# Antibody Fv variants against a bacterial DUF1330 protein

The target is a bacterial DUF1330 domain-containing protein. Its binding site is mostly helical and mixes hydrophobic and charged side chains.

Target: MAAYFIVDIEVNDPQMYEEYRKLVGPTLERYGGKFLARGGATETIEGDWRPKRLVMLEFEDADQFKRWYYSPEYSEAREIRFKASSARAILVEGIVEGI

Starting Fv: VH: QVQLVQSGAEVKKPGASVKVSCKASGYTFTGYVMHWVRQAPGQGLEWMGYILPIDGTTKYHQNFKDRVTMTRDTSISTAYMELSRLRSDDTAVYYCARASRPAGSSHLMEYWGQGTTVTVSS VL: DIVMSQSPSSLSASVGDRVTITCKSSQSLYHSILKVNKLAWYQQKPGKSPKLLIYWADKRASGVPDRFSGSGSGTDFTLTISSLQPEDFATYYCQQTLKGSTFGQGTKLEIK

Here is the predicted structure of the unmutated complex.
């Protein structure tokens, strides 16, 4: 079943974060990650949650997400993201169809 | 708390092999690179290579690539380093060391095992 | 491999002294995207495993006292202990983390 990686990012160094953005795309392509949202506008419908930069990724399953997240290719990019920003992130398991 | 517990001391003859184990606890074993580093008596630290426990991907320093095999068993959170065709100059303390962050700086080694003494003598 | 050279090989000092240890790399350790130097320092006491002190040339690892500081850039780096304590007598290693991993040969700090 699909897995969704959801990240609420506060960018502290925009120039360094842009370098991260250039690097992440090829790593996702290699490991089958797909952007569903990439810093698009958000509107708060309920409560007081105000995301800074929201990114949503889809993977075939949680194991595929982990192969990407811990890969050598993404590791280099992730170090840049960690220095350029702070984030809260979760992995969400998708719906199990037909059971 | 993070712990790395290594197997006990070994005495070997030249030409033999040794396999050192490193049992991890206190963290998600598959989430961090595991390094192996050795230290000959009275000498400095020598990086041997690493393993990514999630899929078993390895990278070996060229000085060891023909003799070293790094493996892991994720069901018991244990990494292994096997060195074959031992020589007397392989006498050293062998350490496992975990990277400091999940996939961050993969060569910063924050947590270390206690070390395993391997003595190679004829 | 990037070659790491430390000096001095050994050093004698008294409690309360300020000590410096140097490390030189054969290539620049500067990472142009991260804007940091990928250099670390470790402390090793006899019979013990190494302990990470400094990363990115000047950042203290968690739980490391502020008497330890790192400085330098490019190819030249320094570890400073501002007021030496009895527990600081150890061997110190620098490590490059830019291209794989290479350690310096170590600097032994002894009580005078």
């Amino acid at each position: 079943m699909a897995a969704y990686f959801i990240v609420d990012i506060e960018v502290n160094d925009p120039q360094m974060y842009e370098e991260y953005r250039k690097l992440v795309g090829p790593t996702l392509e290699r490991y089958g990650g797909k952007f569903l949202a990439r810093g698009g506008a958000t509107e708060t419908i309920e409560g007081d949650w105000r995301p800074k930069r929201l990114v949503m990724l889809e993977f075939e399953d949680a194991d595929q997400f982990k192969r990407w997240y811990y890969s050598p290719e993404y590791s280099e990019a992730r170090e840049i993201r960690f220095k350029a920003s702070s984030a809260r992130a979760i992995l969400v398991e998708g719906i199990v169809e037909g059971i | 708390q993070v712990q790395l517990v290594q197997s006990g001391a070994e005495v070997k003859k030249p030409g033999a092999s040794v396999k050192v184990s490193c049992k991890a606890s206190g963290y998600t074993f598959t989430g961090y690179v595991m390094h192996w580093v050795r230290q000959a008596p009275g000498q400095g630290l020598e990086w041997m290579g690493y393993i990514l426990p999630i899929d078993g991907t390895t990278k070996y320093h060229q000085n060891f690539k023909d003799r070293v095999t790094m493996t892991r068993d994720t069901s018991i959170s244990t990494a292994y380093m096997e060195l074959s065709r031992l020589r007397s100059d392989d006498t050293a303390v062998y350490y496992c060391a975990r990277a400091s962050r999940p996939a961050g700086s993969s060569h910063l080694m924050e947590y270390w095992g206690q070390g395993t003494t391997v003595t190679v003598s004829s | 491999d990037i070659v790491m050279s430390q000096s001095p090989s050994s050093l004698s000092a008294s409690v309360g002294d300020r000590v410096t240890i140097t490390c030189k790399s054969s290539q620049s350790l500067y990472h142009s995207i991260l804007k940091v130097n990928k250099l670390a320092w470790y402390q090793q006491k006899p019979g013990k495993s190494p302990k990470l002190l400094i990363y990115w040339a000047d950042k203290r690892a968690s739980g490391v006292p502020d008497r330890f500081s790192g400085s330098g850039s490019g190819t030249d780096f320094t570890l400073t202990i501002s007021s030496l304590q009895p527990e600081d007598f150890a061997t110190y290693y620098c490590q490059q983390t830019l291209k794989g991993s290479t350690f310096g040969q170590g600097t032994k700090l002894e009580i005078k």

All structures and outcomes here come from computed interfaces, not from measurements of binding. Numbering is sequential along each chain. Antibody residues are marked VH or VL, and unmarked residues belong to the target.

## Round 1: VL p.Lys38Phe

VL Lys38, in CDR-L1, forms a salt bridge with Glu79. With phenylalanine in its place, predicted affinity is far lower than for the starting design. No reliable binding arrangement emerges, plausibly because an uncharged ring cannot compensate the target's carboxylate.

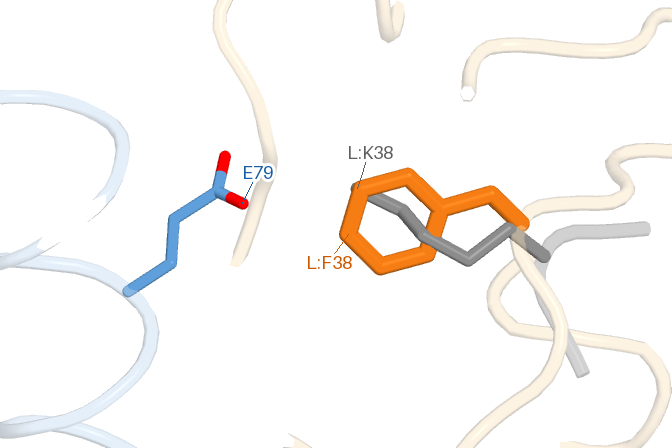
VL p.Lys38Phe beside Glu79, with the old side chain gray, the new one orange and the target blue. Dashes in these pictures mark polar contacts in a single prediction; a bond that most other predictions lack is treated as absent in the text.

## Round 2: VH p.Leu52Phe + p.Ser105Gly + p.Ser106Leu

VH Leu52, in CDR-H2, grazes Tyr70 and Pro72. In CDR-H3, VH Ser105 brushes Glu79 and VH Ser106 has no consistent partner. Predicted affinity is higher, and this variant becomes the running best.

VH Phe52 lies against Tyr70, Ser71 and Pro72, VH Gly105 makes a backbone hydrogen bond to Glu79, and VH Leu106 meets Pro72. Elsewhere, VH Ile54 gains Arg67, VH Arg101 gains Tyr70, and VH Pro102 trades a backbone hydrogen bond to Arg78 for contact with Phe82. Broader hydrophobic coverage probably helps, although this round cannot apportion the credit.

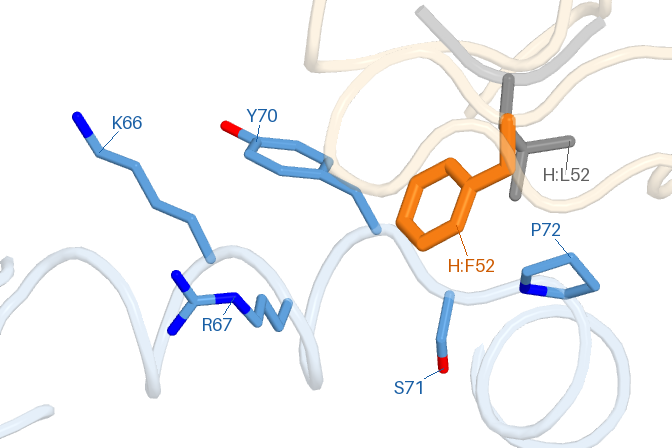
VH p.Leu52Phe with Tyr70, Ser71 and Pro72.

## Round 3: VL p.Ile33His

VL Ile33, in CDR-L1, rests against Glu19 and Ile80. Histidine gives lower predicted affinity and is not kept. It hydrogen-bonds to Glu19 and contacts Leu23 and Ile80, but the new bond may not repay the cost of placing a polar ring among hydrophobic side chains.

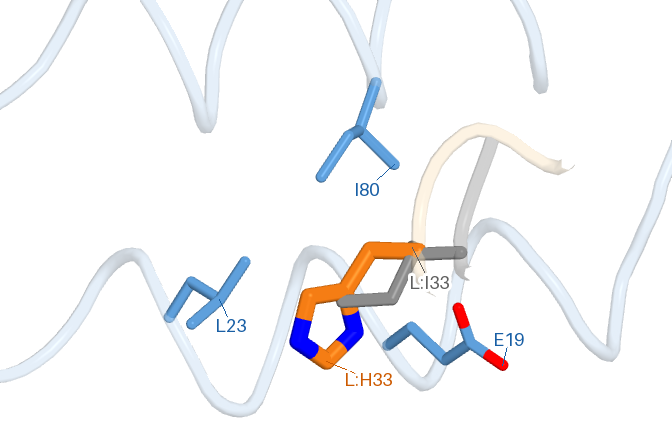
VL p.Ile33His with Glu19, Leu23 and Ile80.

## Round 4: VL p.Ile33Gly

Glycine replaces the same isoleucine beside Glu19 and Ile80. Predicted affinity is lower than for the running best. Only faint contacts with Met16, Glu19 and Ile80 are left, suggesting that this position needs nonpolar bulk.

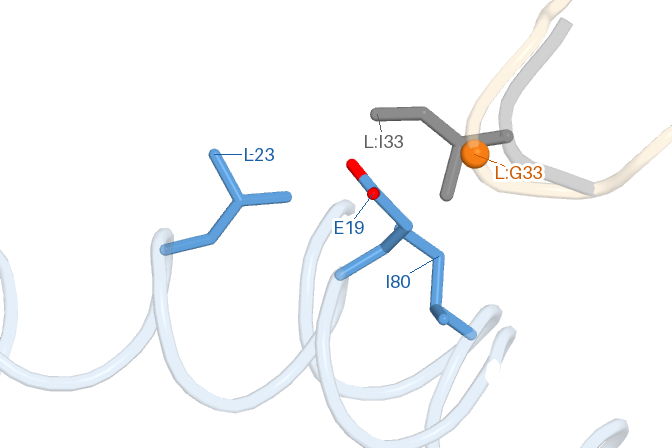
VL p.Ile33Gly with Glu19, Leu23 and Ile80.

## Round 5: VL p.Leu34Ile

VL Leu34, in CDR-L1, sits against Glu79, Ile80 and Lys83. Its isomer yields far lower predicted affinity and is dropped. The complex cannot be modelled with confidence. Isoleucine branches closer to the backbone, so shape may matter here as well as hydrophobicity.

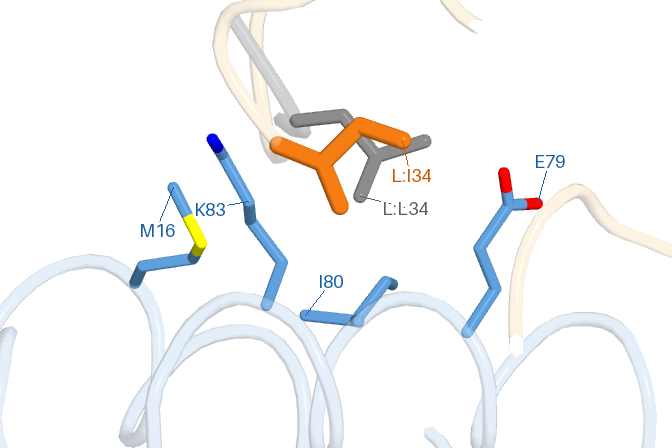
VL p.Leu34Ile with Met16, Glu79, Ile80 and Lys83.

## Round 6: VH p.Pro102Glu

VH Pro102, in CDR-H3, leans on Phe82. Predicted affinity is higher with glutamate, which joins the running best. The new residue only skims Glu79 and Phe82, while VH Arg101 gains a backbone hydrogen bond to Arg78. The benefit may come from releasing proline's backbone constraint more than from adding a charge.

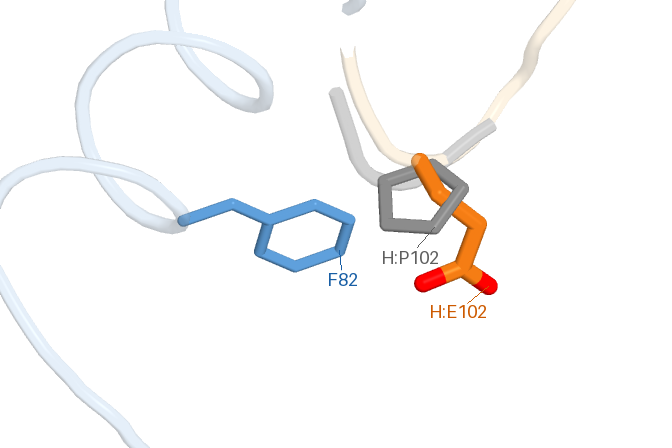
VH p.Pro102Glu beside Phe82.

## Round 7: VH p.Tyr50Met

VH Tyr50, in CDR-H2, contacts Pro72. The methionine variant has higher predicted affinity and is carried forward.

Methionine itself makes no lasting target contact. However, VH Thr57 now reaches Pro72, and VL Lys35 gains a salt bridge with Asp13 and contact with Met16. VH Phe52 loses Tyr70, and backbone hydrogen bonds from VH Arg101 to Arg78 and VH Gly104 to Glu79 disappear. Removing the bulky ring may let the Fv settle differently on the site.

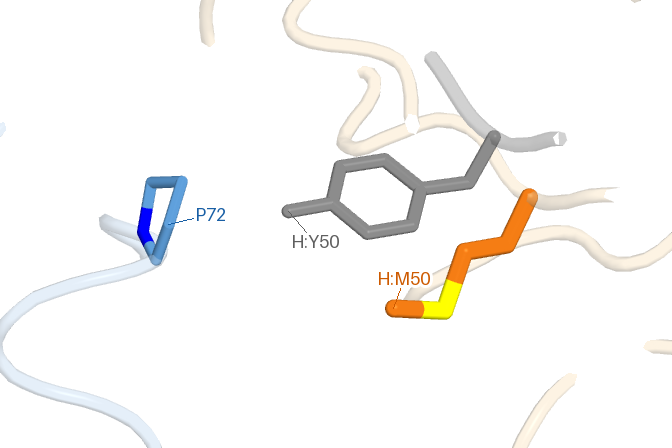
VH p.Tyr50Met beside Pro72.

## Round 8: VH p.Gly31Asn + p.Asp55Gly + VL p.Leu34Ile

VH Gly31, in CDR-H1, brushes Tyr70, and VH Asp55, in CDR-H2, grazes Tyr31 and Pro72. VL Leu34 lies against Glu79, Ile80 and Lys83. Predicted affinity is far lower, so the running best stands.

VH Asn31 hydrogen-bonds to Tyr70, VH Gly55 has no stable contact, and VL Ile34 adds Met16 to leucine's partners. These contacts do not explain the drop. The VL mutation is the likeliest cause, given its effect alone in round 5.

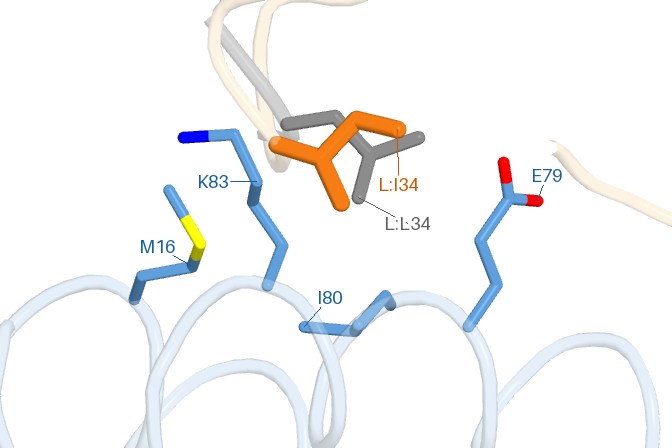
VL p.Leu34Ile in the combined variant, with Met16, Glu79, Ile80 and Lys83.

## Round 9: VH p.Phe52Val + p.Thr57Leu + VL p.Leu34Asn

In CDR-H2, VH Phe52 covers Ser71 and Pro72, and VH Thr57 also meets Pro72. VL Leu34 contacts Glu79, Ile80 and Lys83. The combination has far lower predicted affinity and is discarded. No dependable complex is obtained. Losing hydrophobic surface at VH 52 and VL 34 could weaken both patches, but the effects cannot be separated.

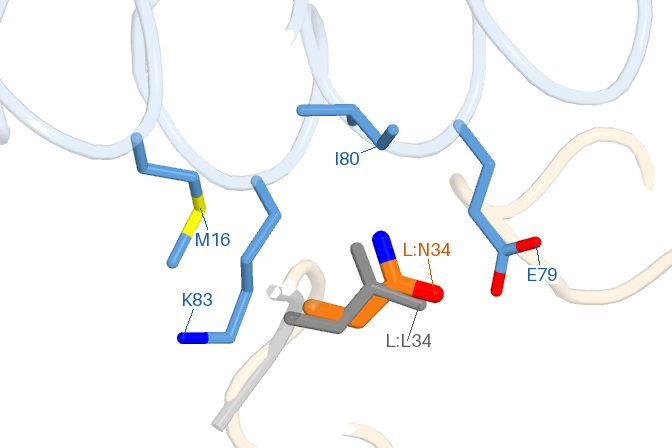
VL p.Leu34Asn, overlaid on the earlier design's pose, with Met16, Glu79, Ile80 and Lys83.

## Round 10: VH p.Glu102Gly

In the running best, VH Glu102 has no persistent target contact. Glycine leaves predicted affinity essentially unchanged, and glutamate stays. Glycine makes only glancing contact with Phe82, supporting the inference that round 6 owes its gain to the removal of proline.

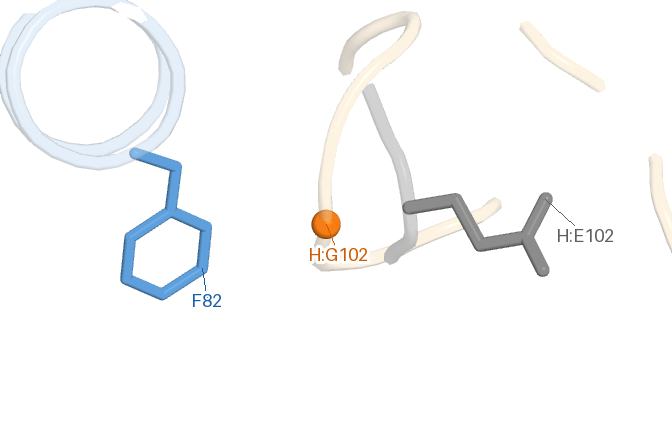
VH p.Glu102Gly beside Phe82.

## Round 11: VH p.Ala103Leu

VH Ala103, in CDR-H3, lightly touches Glu79. Predicted affinity is similar with leucine, which is not adopted. The larger side chain finds no regular partner, so it probably buries little additional surface.

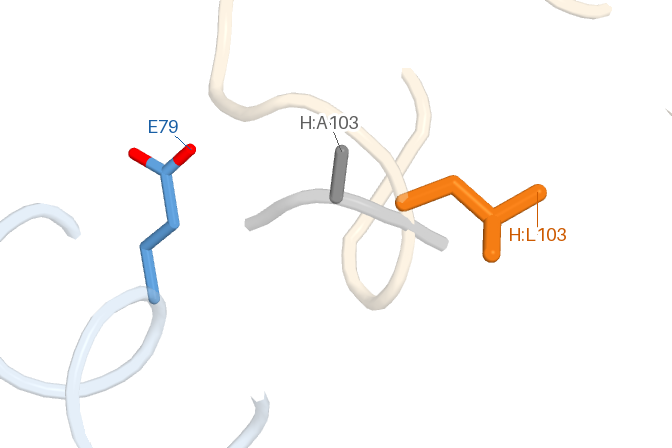
VH p.Ala103Leu beside Glu79.

## Round 12: VH p.Ile54Tyr + p.Arg101Tyr + p.Gly104Tyr

VH Ile54, in CDR-H2, nestles against Lys66, Arg67 and Tyr70. In CDR-H3, VH Arg101 skims Tyr70 and Phe82, and VH Gly104 brushes Glu79. With the three tyrosines, predicted affinity is lower, and none is kept.

VH Tyr54 retains isoleucine's partners and hydrogen-bonds to Asp63, VH Tyr101 meets Ser75 and Arg78, and VH Tyr104 still only brushes Glu79. VH Glu102 gains Phe82, but VL Lys35 loses its salt bridge with Asp13. The rings may together shift the Fv at the expense of that pairing.

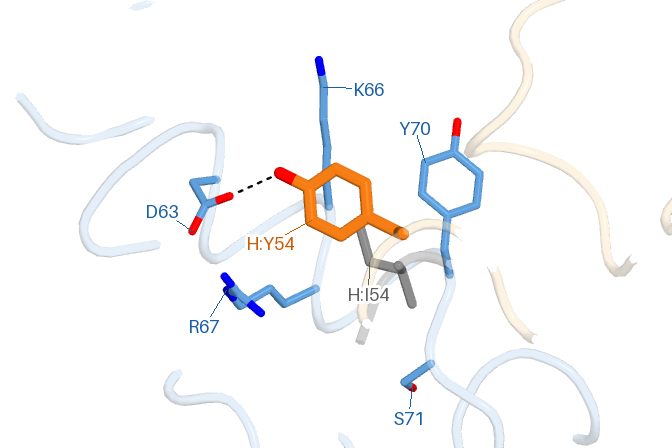
VH p.Ile54Tyr with Asp63, Lys66, Arg67 and Tyr70.

## Round 13: VH p.Gly104Tyr

VH Gly104, in marginal contact with Glu79, now changes alone. Predicted affinity holds about level, leaving the running best in place. Tyrosine's contact remains marginal, although VH Glu102 gains Arg78 and Phe82 and VH Ala103 gains Phe82. The loss in round 12 therefore probably involves one or both of the other mutations.

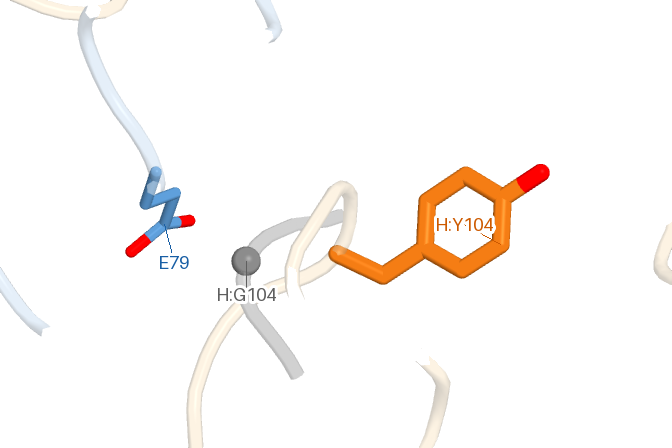
VH p.Gly104Tyr beside Glu79.

## Round 14: VH p.Thr57Ile

VH Thr57 rests on Pro72. Isoleucine lowers predicted affinity, so threonine is retained. The Pro72 contact persists, leaving the loss unexplained, though a small polar residue may better suit this spot.

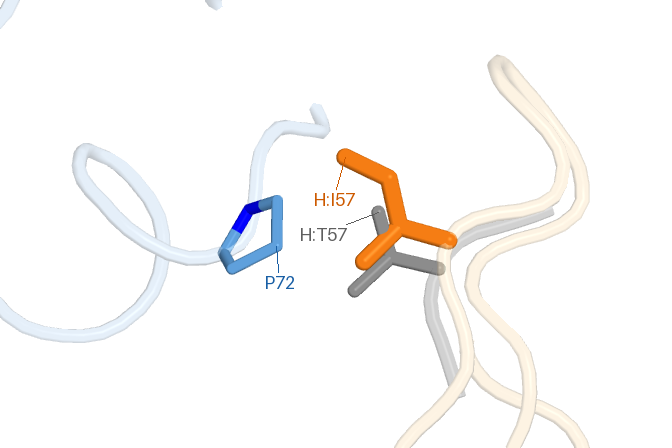
VH p.Thr57Ile beside Pro72.

## Round 15: VH p.Phe52Ile

VH Phe52 spans Ser71 and Pro72. Predicted affinity is far lower with isoleucine, and phenylalanine stays.

VH Ile52 reaches only Pro72. VH Ile54 loses Tyr70, VH Thr57 loses Pro72, and the salt bridge from VL Lys35 to Asp13 breaks. A hydrogen bond from VH Arg101 to Tyr70 appears, as do contacts of VH Leu106 with Pro72 and VL Val36 with Lys83, without compensating. Aromatic rings stack well against proline, and this one may position the wider interface.

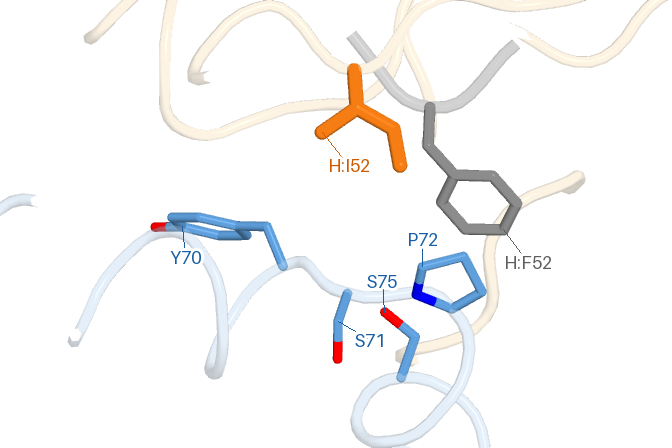
VH p.Phe52Ile with Tyr70, Ser71, Pro72 and Ser75.

## Round 16: VH p.Asp55Asn + p.Ala103Thr + p.Gly104Asn

VH Asp55 grazes Tyr31 and Pro72, while VH Ala103 and VH Gly104 brush Glu79. Predicted affinity is about the same, and the running best is retained. VH Asn55 and VH Thr103 make only light contacts, VH Asn104 lies against Arg78 and Phe82, and VL Leu34 gains a backbone hydrogen bond to Lys83. The mutated positions appear tolerant, with the added contacts bringing no clear benefit.

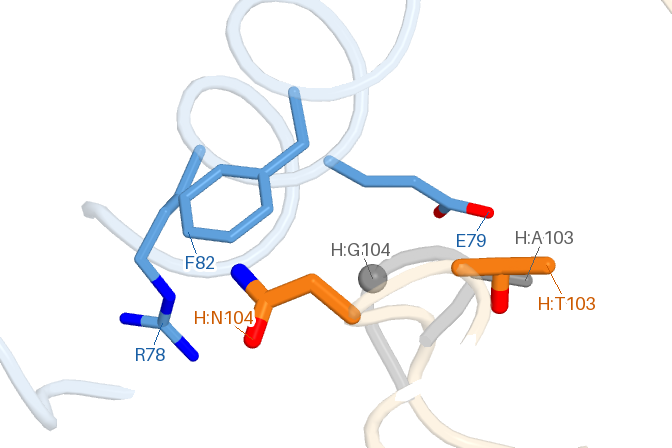
VH p.Ala103Thr + p.Gly104Asn with Arg78, Glu79 and Phe82.

## The final design and the target's preferences

The best design overall comes from round 7 and carries VH p.Tyr50Met + p.Leu52Phe + p.Pro102Glu + p.Ser105Gly + p.Ser106Leu. Its predicted affinity is far higher than the starting design's, and its interface is modelled with confidence.

Final Fv: VH: QVQLVQSGAEVKKPGASVKVSCKASGYTFTGYVMHWVRQAPGQGLEWMGMIFPIDGTTKYHQNFKDRVTMTRDTSISTAYMELSRLRSDDTAVYYCARASREAGGLHLMEYWGQGTTVTVSS VL: DIVMSQSPSSLSASVGDRVTITCKSSQSLYHSILKVNKLAWYQQKPGKSPKLLIYWADKRASGVPDRFSGSGSGTDFTLTISSLQPEDFATYYCQQTLKGSTFGQGTKLEIK

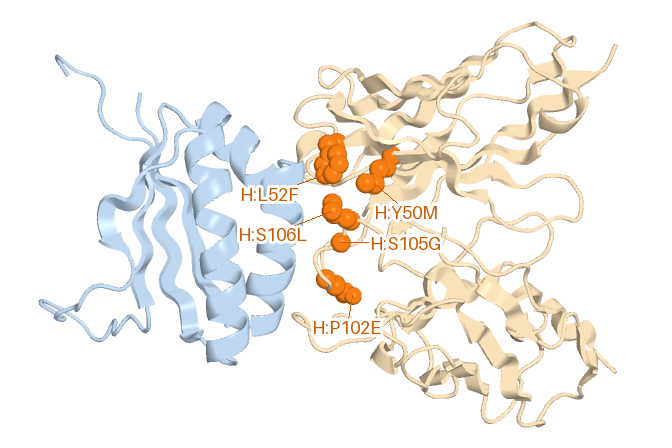
The final complex, with the target pale blue, the Fv pale orange and side chains that differ from the start as orange spheres.

In CDR-L1, the predictions favor nonpolar side chains around Ile80, namely VL Ile33 and VL Leu34. Nearby positive charges pair with the target's acids, VL Lys38 with Glu79 and VL Lys35 with Asp13. VL Trp56, against Lys83, also lines the interface, although neither it nor VL Lys35 is tested by mutation.

On VH, they favor aromatic Phe52 over the target's Ser71 and Pro72, flanked by small, polar VH Thr57 and aliphatic VH Ile54. Methionine is preferred to tyrosine at VH 50, and glutamate or glycine to proline at VH 102. VH Gly105 and VH Leu106, the latter finally resting on Ser75, are supported only as part of a combination. VH 103 and 104 tolerate larger residues without clear gain.

The predictions argue against replacing the charge at VL 38 with a ring, moving the branch at VL 34, putting histidine or glycine at VL 33, or placing isoleucine at VH 52 or 57. They favor preserving shape and charge pairing at these positions over simply adding contacts.